Designing a nanobody against bacterial thioredoxin

How can a binder cover exposed aromatic and aliphatic side chains while also accommodating the charged groups beside them? Burying nonpolar surface is generally favorable, but a polar group taken out of water needs a new partner. This site on bacterial thioredoxin, a small redox protein, poses that problem: tryptophan, phenylalanine and valine lie among arginines and acidic residues.

The target sequence is: MVQLTRENFDEEVTEAVGRVLVDFWGPGCGPCRVMESVLEAVAARHPEVKVAQLDVAEHPDIAWAFRIVSVPTLLLFRDGVPVGEIVGAVPASRVEKLLAAA

The starting nanobody is: QVQLQESGGGLVQAGDSLRLSCAASGRYVIDWGEGWFRQAPGKEREFVAGIVNVHGMAHYADFVKGRFTISRDNVKNTVYLQMNSLKPEDTAVYYCAAPEIKKYFYIYVFFDYWGQGTQVTVSS

Here is the predicted structure of the unmutated complex.
Amino acid sequence: MVQLTRENFDEEVTEAVGRVLVDFWGPGCGPCRVMESVLEAVAARHPEVKVAQLDVAEHPDIAWAFRIVSVPTLLLFRDGVPVGEIVGAVPASRVEKLLAAA
Amino acid sequence: QVQLQESGGGLVQAGDSLRLSCAASGRYVIDWGEGWFRQAPGKEREFVAGIVNVHGMAHYADFVKGRFTISRDNVKNTVYLQMNSLKPEDTAVYYCAAPEIKKYFYIYVFFDYWGQGTQVTVSS
């Protein structure tokens, strides 16, 4: 999975063509580890979808700009535009449903 | 449409405290968070702290940890930055900012609103 930083966010997300799933996570977050495992499974089944992660503790300005109120939060981007959101850890089937609707 | 007005800057000595205020008007400021940035002479503007609505998470830059606290007064629609244990390296113009994202179906429109800035000067 791609590790997002302030330096690569535009190239990897806002300027990217296609769908990008961004996992906003933080250290010491048990549900974040659950969501990471879910996203690894989703990424394996959907090689056309970029799956990326952002550490909200390392990048608080980005987390604030996207109004992240809790972790984990998953944002779906299509062609650089946020088109969907899931708050909290969810099963892969919910992530699959988000992808199908976009 | 969103207007931001900073106040509370000034000249203080190292170790002092200051409280900055950002009064906001406009529909989207009530539903969005405000943040503080600063720009010291010869440096790029940098994030200081941000709050996501009155019940949401507060975000802080690493250099701020433990010294500054962001808070919001819902009645006054005002965001505060309490700055304690000020150091000369905190000298900067402090800007209040509010990102505004409107969702129109699958299109997000992103706007940045900035105040005029308030000078904070910390002498040793």
């Amino acid at each position: 999975m791609v590790q997002l930083t302030r330096e690569n966010f535009d190239e990897e997300v806002t300027e990217a063509v296609g769908r990008v799933l961004v996992d906003f996570w933080g250290p010491g977050c048990g549900p974040c580890r659950v969501m990471e495992s879910v996203l690894e499974a989703v990424a394996a089944r959907h090689p056309e979808v970029k799956v990326a992660q952002l550490d909200v503790a390392e990048h608080p300005d980005i987390a604030w700009a996207f109004r992240i109120v809790s972790v984990p939060t998953l944002l779906l981007f299509r062609d650089g535009v946020p088109v969907g959101e899931i708050v909290g850890a969810v099963p892969a089937s919910r992530v699959e449903k988000l992808l199908a609707a976009a | 449409q969103v207007q931001l007005q900073e106040s509370g800057g000034g000249l203080v000595q190292a170790g002092d405290s200051l409280r900055l205020s950002c009064a906001a008007s406009g529909r989207y400021v009530i539903d969005w968070g405000e943040g503080w940035f600063r720009q010291a002479p010869g440096k790029e503007r940098e994030f200081v702290a941000g709050i996501v609505n009155v019940h949401g998470m507060a975000h802080y830059a690493d250099f701020v940890k433990g010294r500054f606290t962001i808070s919001r007064d819902n009645v006054k629609n005002t965001v505060y930055l309490q700055m304690n244990s000020l150091k000369p390296e905190d000298t900067a113009v402090y800007y209040c900012a509010a990102p505004e994202i409107k969702k129109y179906f699958y299109i997000y429109v992103f706007f940045d609103y900035w105040g005029q800035g308030t000078q904070v000067t910390v002498s040793s």

All structures and binding outcomes here come from computation, and none has been measured. Each trial makes substitutions in the template, meaning the best design so far. Residues are numbered sequentially along each chain, not by an antibody scheme, and CDR1, CDR2 and CDR3 are the nanobody's three variable loops. Residues belong to the binder unless identified as the target's.

Trial 1. What happens on changing Trp32 to Gln in CDR1 and His59 to Leu in CDR2? Result: the variant ranks worse, and the starting design remains the template. In the template, Trp32 lies against target Arg67, while His59 touches target Pro60, Ala63 and Trp64 and hydrogen-bonds to the backbone of target Ile68. A leucine side chain cannot make that bond, which may contribute, but the variant cannot be placed reliably, so its contacts are unknown.

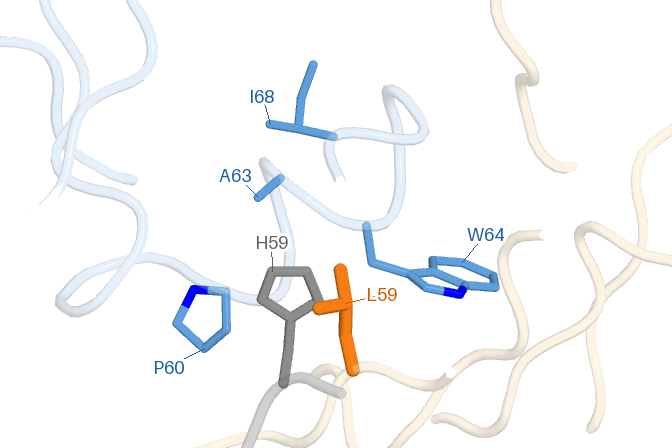
His59 to Leu is shown beside target Pro60, Ala63, Trp64 and Ile68, with the old side chain gray, the new one orange and target residues blue. Dashes in these pictures mark polar contacts in a single prediction; the text follows the consensus of the predictions, so the two can differ.

Trial 2. How does the design respond to Gly33 to Ser in CDR1, Val54 to Asp in CDR2 and Ile107 to Ser in CDR3? Result: it is predicted to bind better and becomes the template. The binder shifts, and Ser33 rests against target Trp64, which glycine only grazed. Position 54 has no stable contact before or after, and position 107 gives up a faint touch on target Val81. Serine's extra bulk at 33 may help, though its effect is not isolated.

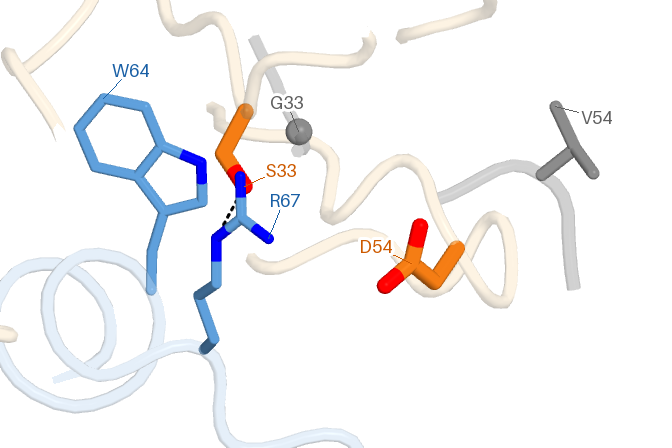
Gly33 to Ser and Val54 to Asp are shown with target Trp64 and Arg67.

Trial 3. What follows from Glu34 to Tyr in CDR1, Met57 to Tyr in CDR2 and Ile101 to Leu in CDR3? Result: predicted affinity is about the same, and the template stays. Position 34 keeps its hydrogen bond to target Trp64, a backbone interaction that tyrosine can also make. Tyr57 takes over methionine's contact with target Val69, and Leu101 brushes target Arg67 where isoleucine had no lasting contact.

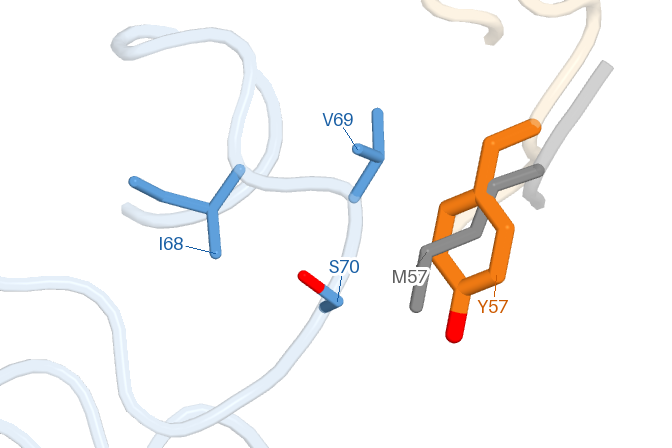
Met57 to Tyr is shown with target Ile68, Val69 and Ser70.

Trial 4. What is the effect of Pro99 to Val and Tyr108 to Leu, both in CDR3? Result: the variant ranks about level with the template and is not kept. Valine, compact and nonpolar like proline, maintains the contact with target Trp64. Leu108 loses the tyrosine's contact with target Phe66, which suggests that this contact contributes little here.

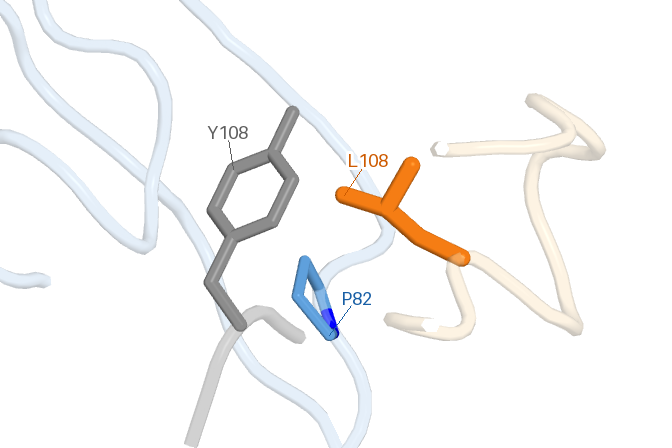
Tyr108 to Leu is shown near target Pro82, with the old binder overlaid on the new pose.

Trial 5. How do Trp32 to Asn in CDR1 and Phe111 to Arg in CDR3 fare? Result: the pair outperforms the template in silico and is carried forward. Trp32 only skimmed target Arg67, and neither Asn32 nor either residue at 111 holds a contact. Ser33 moves from target Trp64 to target Arg67, and Glu34 loses its backbone bond. These contacts do not explain the gain.

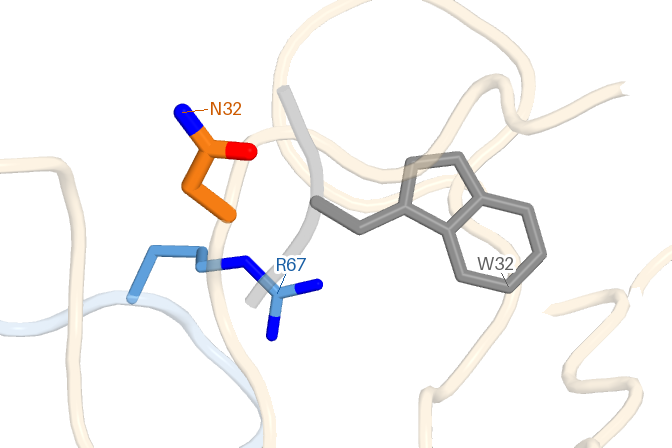
Trp32 to Asn is shown with target Arg67.

Trial 6. What comes of Asp31 to Trp in CDR1, with Tyr106 to Glu and Tyr108 to Glu in CDR3? Result: predicted affinity is lower, so the template stands. Asp31 formed a salt bridge with target Arg67, which the uncharged tryptophan hardly reaches. Tyr106 lay against target Phe66, Arg67 and Pro82, and Tyr108 against target Phe66, but neither glutamate stays in contact. Glu34 regains its backbone bond and Tyr104 reaches target Pro82, apparently too little to offset the lost charge pairing and aromatic packing.

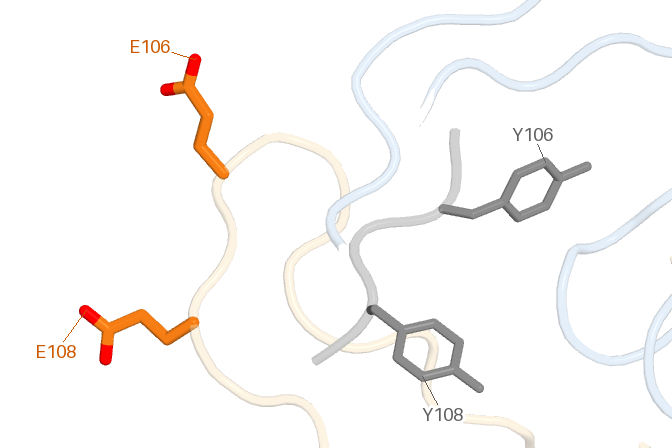
Tyr106 to Glu and Tyr108 to Glu are shown with the old binder overlaid on the new pose and no target residue drawn.

Trial 7. What about Gly50 to Leu and Val52 to Leu in CDR2, plus Pro99 to Trp in CDR3? Result: the variant ranks far worse and is dropped. All three original residues meet target Trp64, Gly50 only lightly, and Val52 also contacts target Arg67 and Val69. Every replacement is larger, so crowding around the target's tryptophan is plausible, although there is no dependable model of the complex to confirm it.

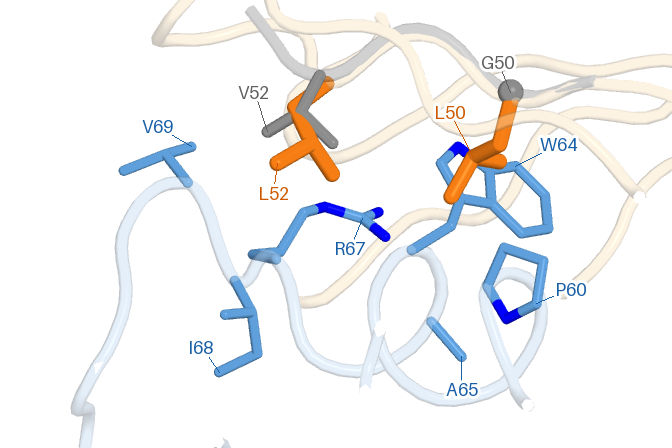
Val52 to Leu and Gly50 to Leu are overlaid on the earlier design's pose, near target Pro60, Trp64, Arg67 and Val69.

Trial 8. Where do Met57 to Val in CDR2 and Pro99 to Val in CDR3 lead? Result: the predicted effect is positive, and both enter the template. Val57 preserves the contact with target Val69, and Val99 that with target Trp64. Elsewhere, Glu34 recovers its backbone bond and Phe110 meets target Phe66, while Tyr106 leaves target Pro82. The compact valines may let neighboring residues settle, but neither can be credited alone.

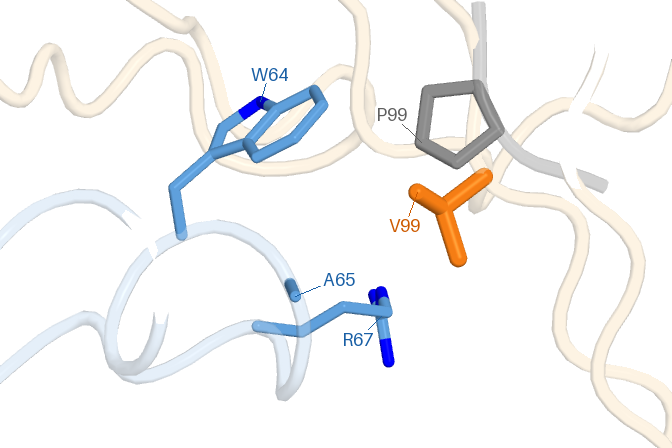
Pro99 to Val is shown with target Trp64, Ala65 and Arg67.

Trial 9. What do Glu34 to Met in CDR1 and Val52 to Asn in CDR2 do? Result: the design is predicted to bind far worse, leaving the template unchanged. Met34 retains the backbone bond to target Trp64. Asn52 still touches target Arg67 but loses target Val69, whose hydrocarbon side chain is probably a poor partner for an amide. Methionine may carry a cost of its own that the contacts do not show.

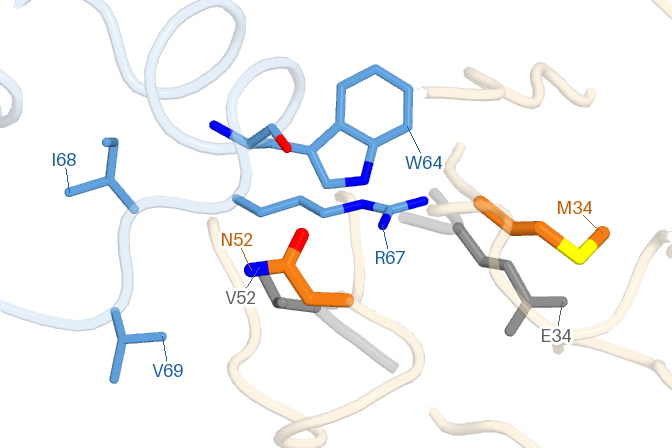
Val52 to Asn and Glu34 to Met are shown with target Trp64, Arg67, Ile68 and Val69.

Trial 10. How does the binder take Ser33 to Leu in CDR1, with Ile101 to Phe and Tyr108 to Phe in CDR3? Result: it underperforms in silico by a wide margin and is set aside. In the template, Ser33 contacts target Trp64, Ile101 target Arg67, and Tyr108 target Val81 and Pro82. Added bulk at 33 or 101 could disturb this fit, as could the missing hydroxyl at 108, but the variant's placement is too uncertain to tell.

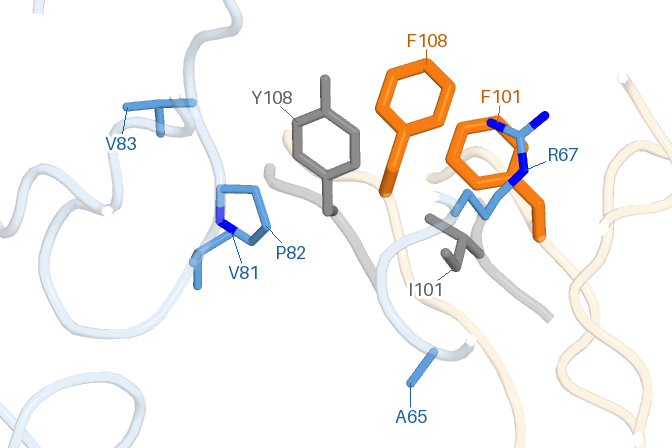
Tyr108 to Phe and Ile101 to Phe are overlaid on the earlier design's pose, near target Ala65, Arg67, Val81, Pro82 and Val83.

Trial 11. What happens when CDR3 receives Phe105 to Asn, Tyr106 to Leu and Tyr108 to Leu? Result: predicted affinity is higher, making this the new template. The binder repositions, and positions 105 and 106, which had no stable contacts, both engage. Asn105 lies against target Asp10 and hydrogen-bonds to target Glu15. Leu106 nestles among target Phe9, Ile62 and Phe66, with a backbone bond to target Asp10. Ser107 also bonds to that aspartate, and Tyr104 gains target Phe66 and Pro82. Position 108 lets go of target Val81 and Pro82, and Phe110 of target Phe66. The new pairing of polar groups with acids, and of leucine with nonpolar surface, plausibly outweighs those losses.

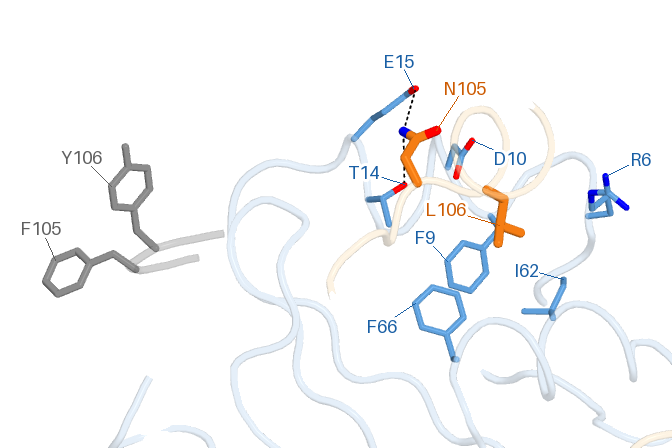
Tyr106 to Leu and Phe105 to Asn are shown near target Phe9, Asp10, Glu15, Ile62 and Phe66, with the old binder overlaid on the new pose.

Trial 12. What follows from Lys102 to Arg, Asn105 to Tyr and Val109 to Asp in the same loop? Result: the predicted effect is negative, and the template is retained. Position 102 has no stable contact either way. In a shifted pose, Tyr105 merely grazes target Pro82 in place of target Asp10 and Glu15, and Asp109 loses valine's light touch on target Ala65. Val99 also leaves that alanine and Tyr104 loses both its partners, suggesting a disturbance across the loop.

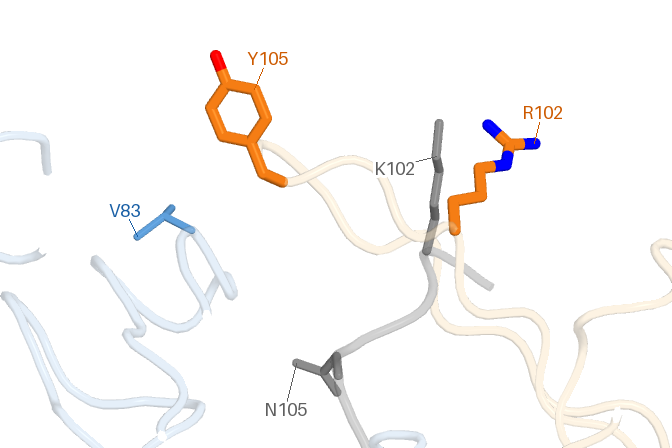
Asn105 to Tyr and Lys102 to Arg are shown near target Val83, with the old binder overlaid on the new pose.

Trial 13. How do Asp31 to Ile and Glu34 to Met in CDR1 fare alongside Phe110 to Glu in CDR3? Result: the variant ranks far worse and is not adopted. Ile31 loses the backbone bond to target Arg67, while Met34 keeps the one to target Trp64. Phe110 spanned target Arg6, Asp61, Trp64 and Ala65, and glutamate holds none of them, perhaps because its charge suits neither nonpolar surface nor a nearby aspartate. Asn105 also parts from the target's acids.

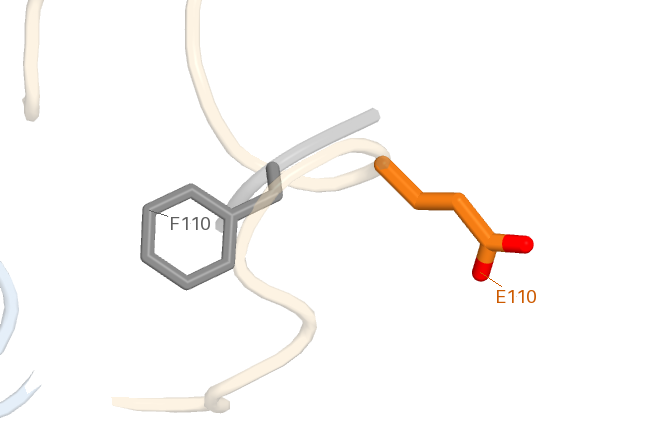
Phe110 to Glu is shown with the old binder overlaid on the new pose and no target residue drawn.

Trial 14. What is the effect of Glu34 to Met in CDR1 with Tyr104 to Val in CDR3? Result: predicted affinity is far lower, and the template stays. Tyr104 lay against target Phe66 and Pro82, whereas the shorter valine only brushes these and target Thr14 and Gly80. Ser107 loses a hydrogen bond to target Asp10. Reduced reach at 104 is a plausible cause. However, Met34, despite keeping its backbone bond, has now accompanied three large losses without being tested alone.

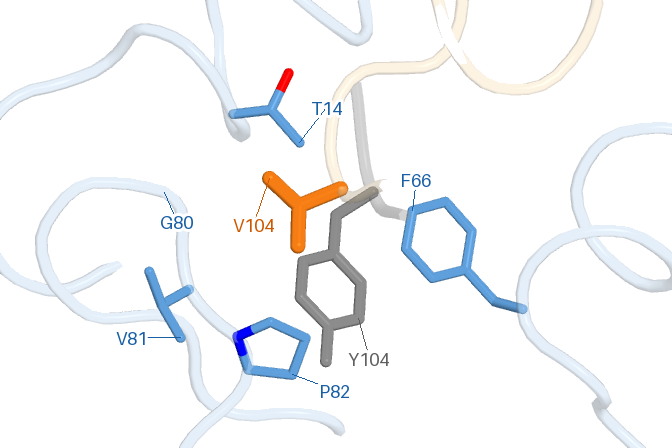
Tyr104 to Val is shown with target Thr14, Phe66, Gly80, Val81 and Pro82.

Trial 15. What comes of Asn53 to Leu in CDR2 and Asn105 to Tyr in CDR3? Result: the variant is predicted to bind worse and is discarded. Position 53 loses a marginal contact with target Arg67. Tyr105 touches target Asp10, Thr14 and Glu15 but lacks asparagine's hydrogen bond, and Leu106 slips off target Phe66. A small, well-placed amide may be worth more here than a broad ring.

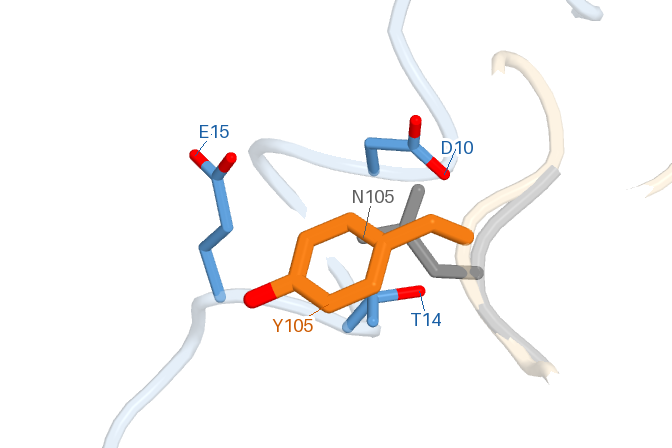
Asn105 to Tyr is shown with target Asp10, Thr14 and Glu15.

Trial 16. How does the design respond to Ser33 to Arg and Glu34 to Asp in CDR1? Result: it underperforms in silico, so the template holds. Ser33 hydrogen-bonded to target Arg67. Arg33 instead lies along target Trp64, Ala65 and Arg67 and bonds to the alanine's backbone. Asp34 keeps the backbone bond to target Trp64, but Val99 loses target Ala65. Arginine may displace the valine or be repelled by the target's arginine, so added contacts need not help.

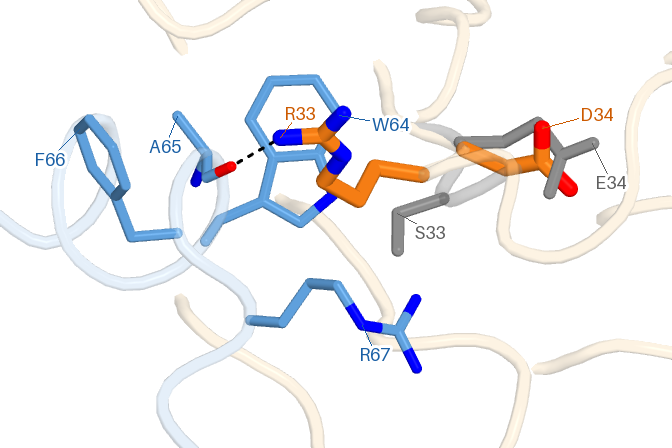
Ser33 to Arg and Glu34 to Asp are shown with target Trp64, Ala65, Phe66 and Arg67.

The best design overall is the template from trial 11, which carries the substitutions of trials 2, 5, 8 and 11. It ranks far better than the start, and its interface is modelled with confidence.

Its sequence is: QVQLQESGGGLVQAGDSLRLSCAASGRYVIDNSEGWFRQAPGKEREFVAGIVNDHGVAHYADFVKGRFTISRDNVKNTVYLQMNSLKPEDTAVYYCAAVEIKKYNLSLVFRDYWGQGTQVTVSS

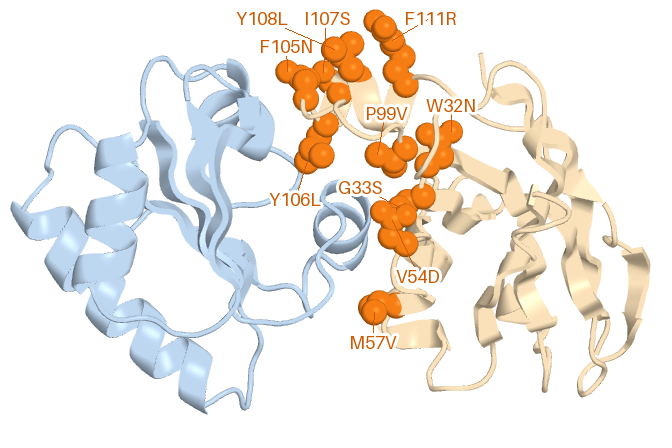
The whole final complex is shown with the target pale blue, the binder pale orange and side chains that differ from the start as orange spheres.

What does this target want from a binder? The predictions favor a close enclosure of target Trp64, built from framework Phe37 and Phe47 together with His59, a compact residue at 99 and aromatic Phe110, and secured by backbone bonds from Glu34 and Ile51. Beside it, target Val69 is covered by nonpolar Val52 and Val57 and by His55, while target Arg67 takes hydrogen bonds from the small polar residues Asp31, through its backbone, and Ser33.

Along CDR3, the predictions favor matching each patch in turn: an aromatic ring at 104 for target Phe66 and Pro82, small polar side chains at 105 and 107 for target Glu15 and Asp10, and leucine at 106 for target Phe9, Ile62 and Phe66.

They disfavor added bulk at 33, 50, 52 and 99, acids at 106 and 110, asparagine at 52, leucine at 59, valine at 104, tyrosine at 105 and methionine at 34. Because every trial combines substitutions, each of these preferences remains an inference about predicted binding.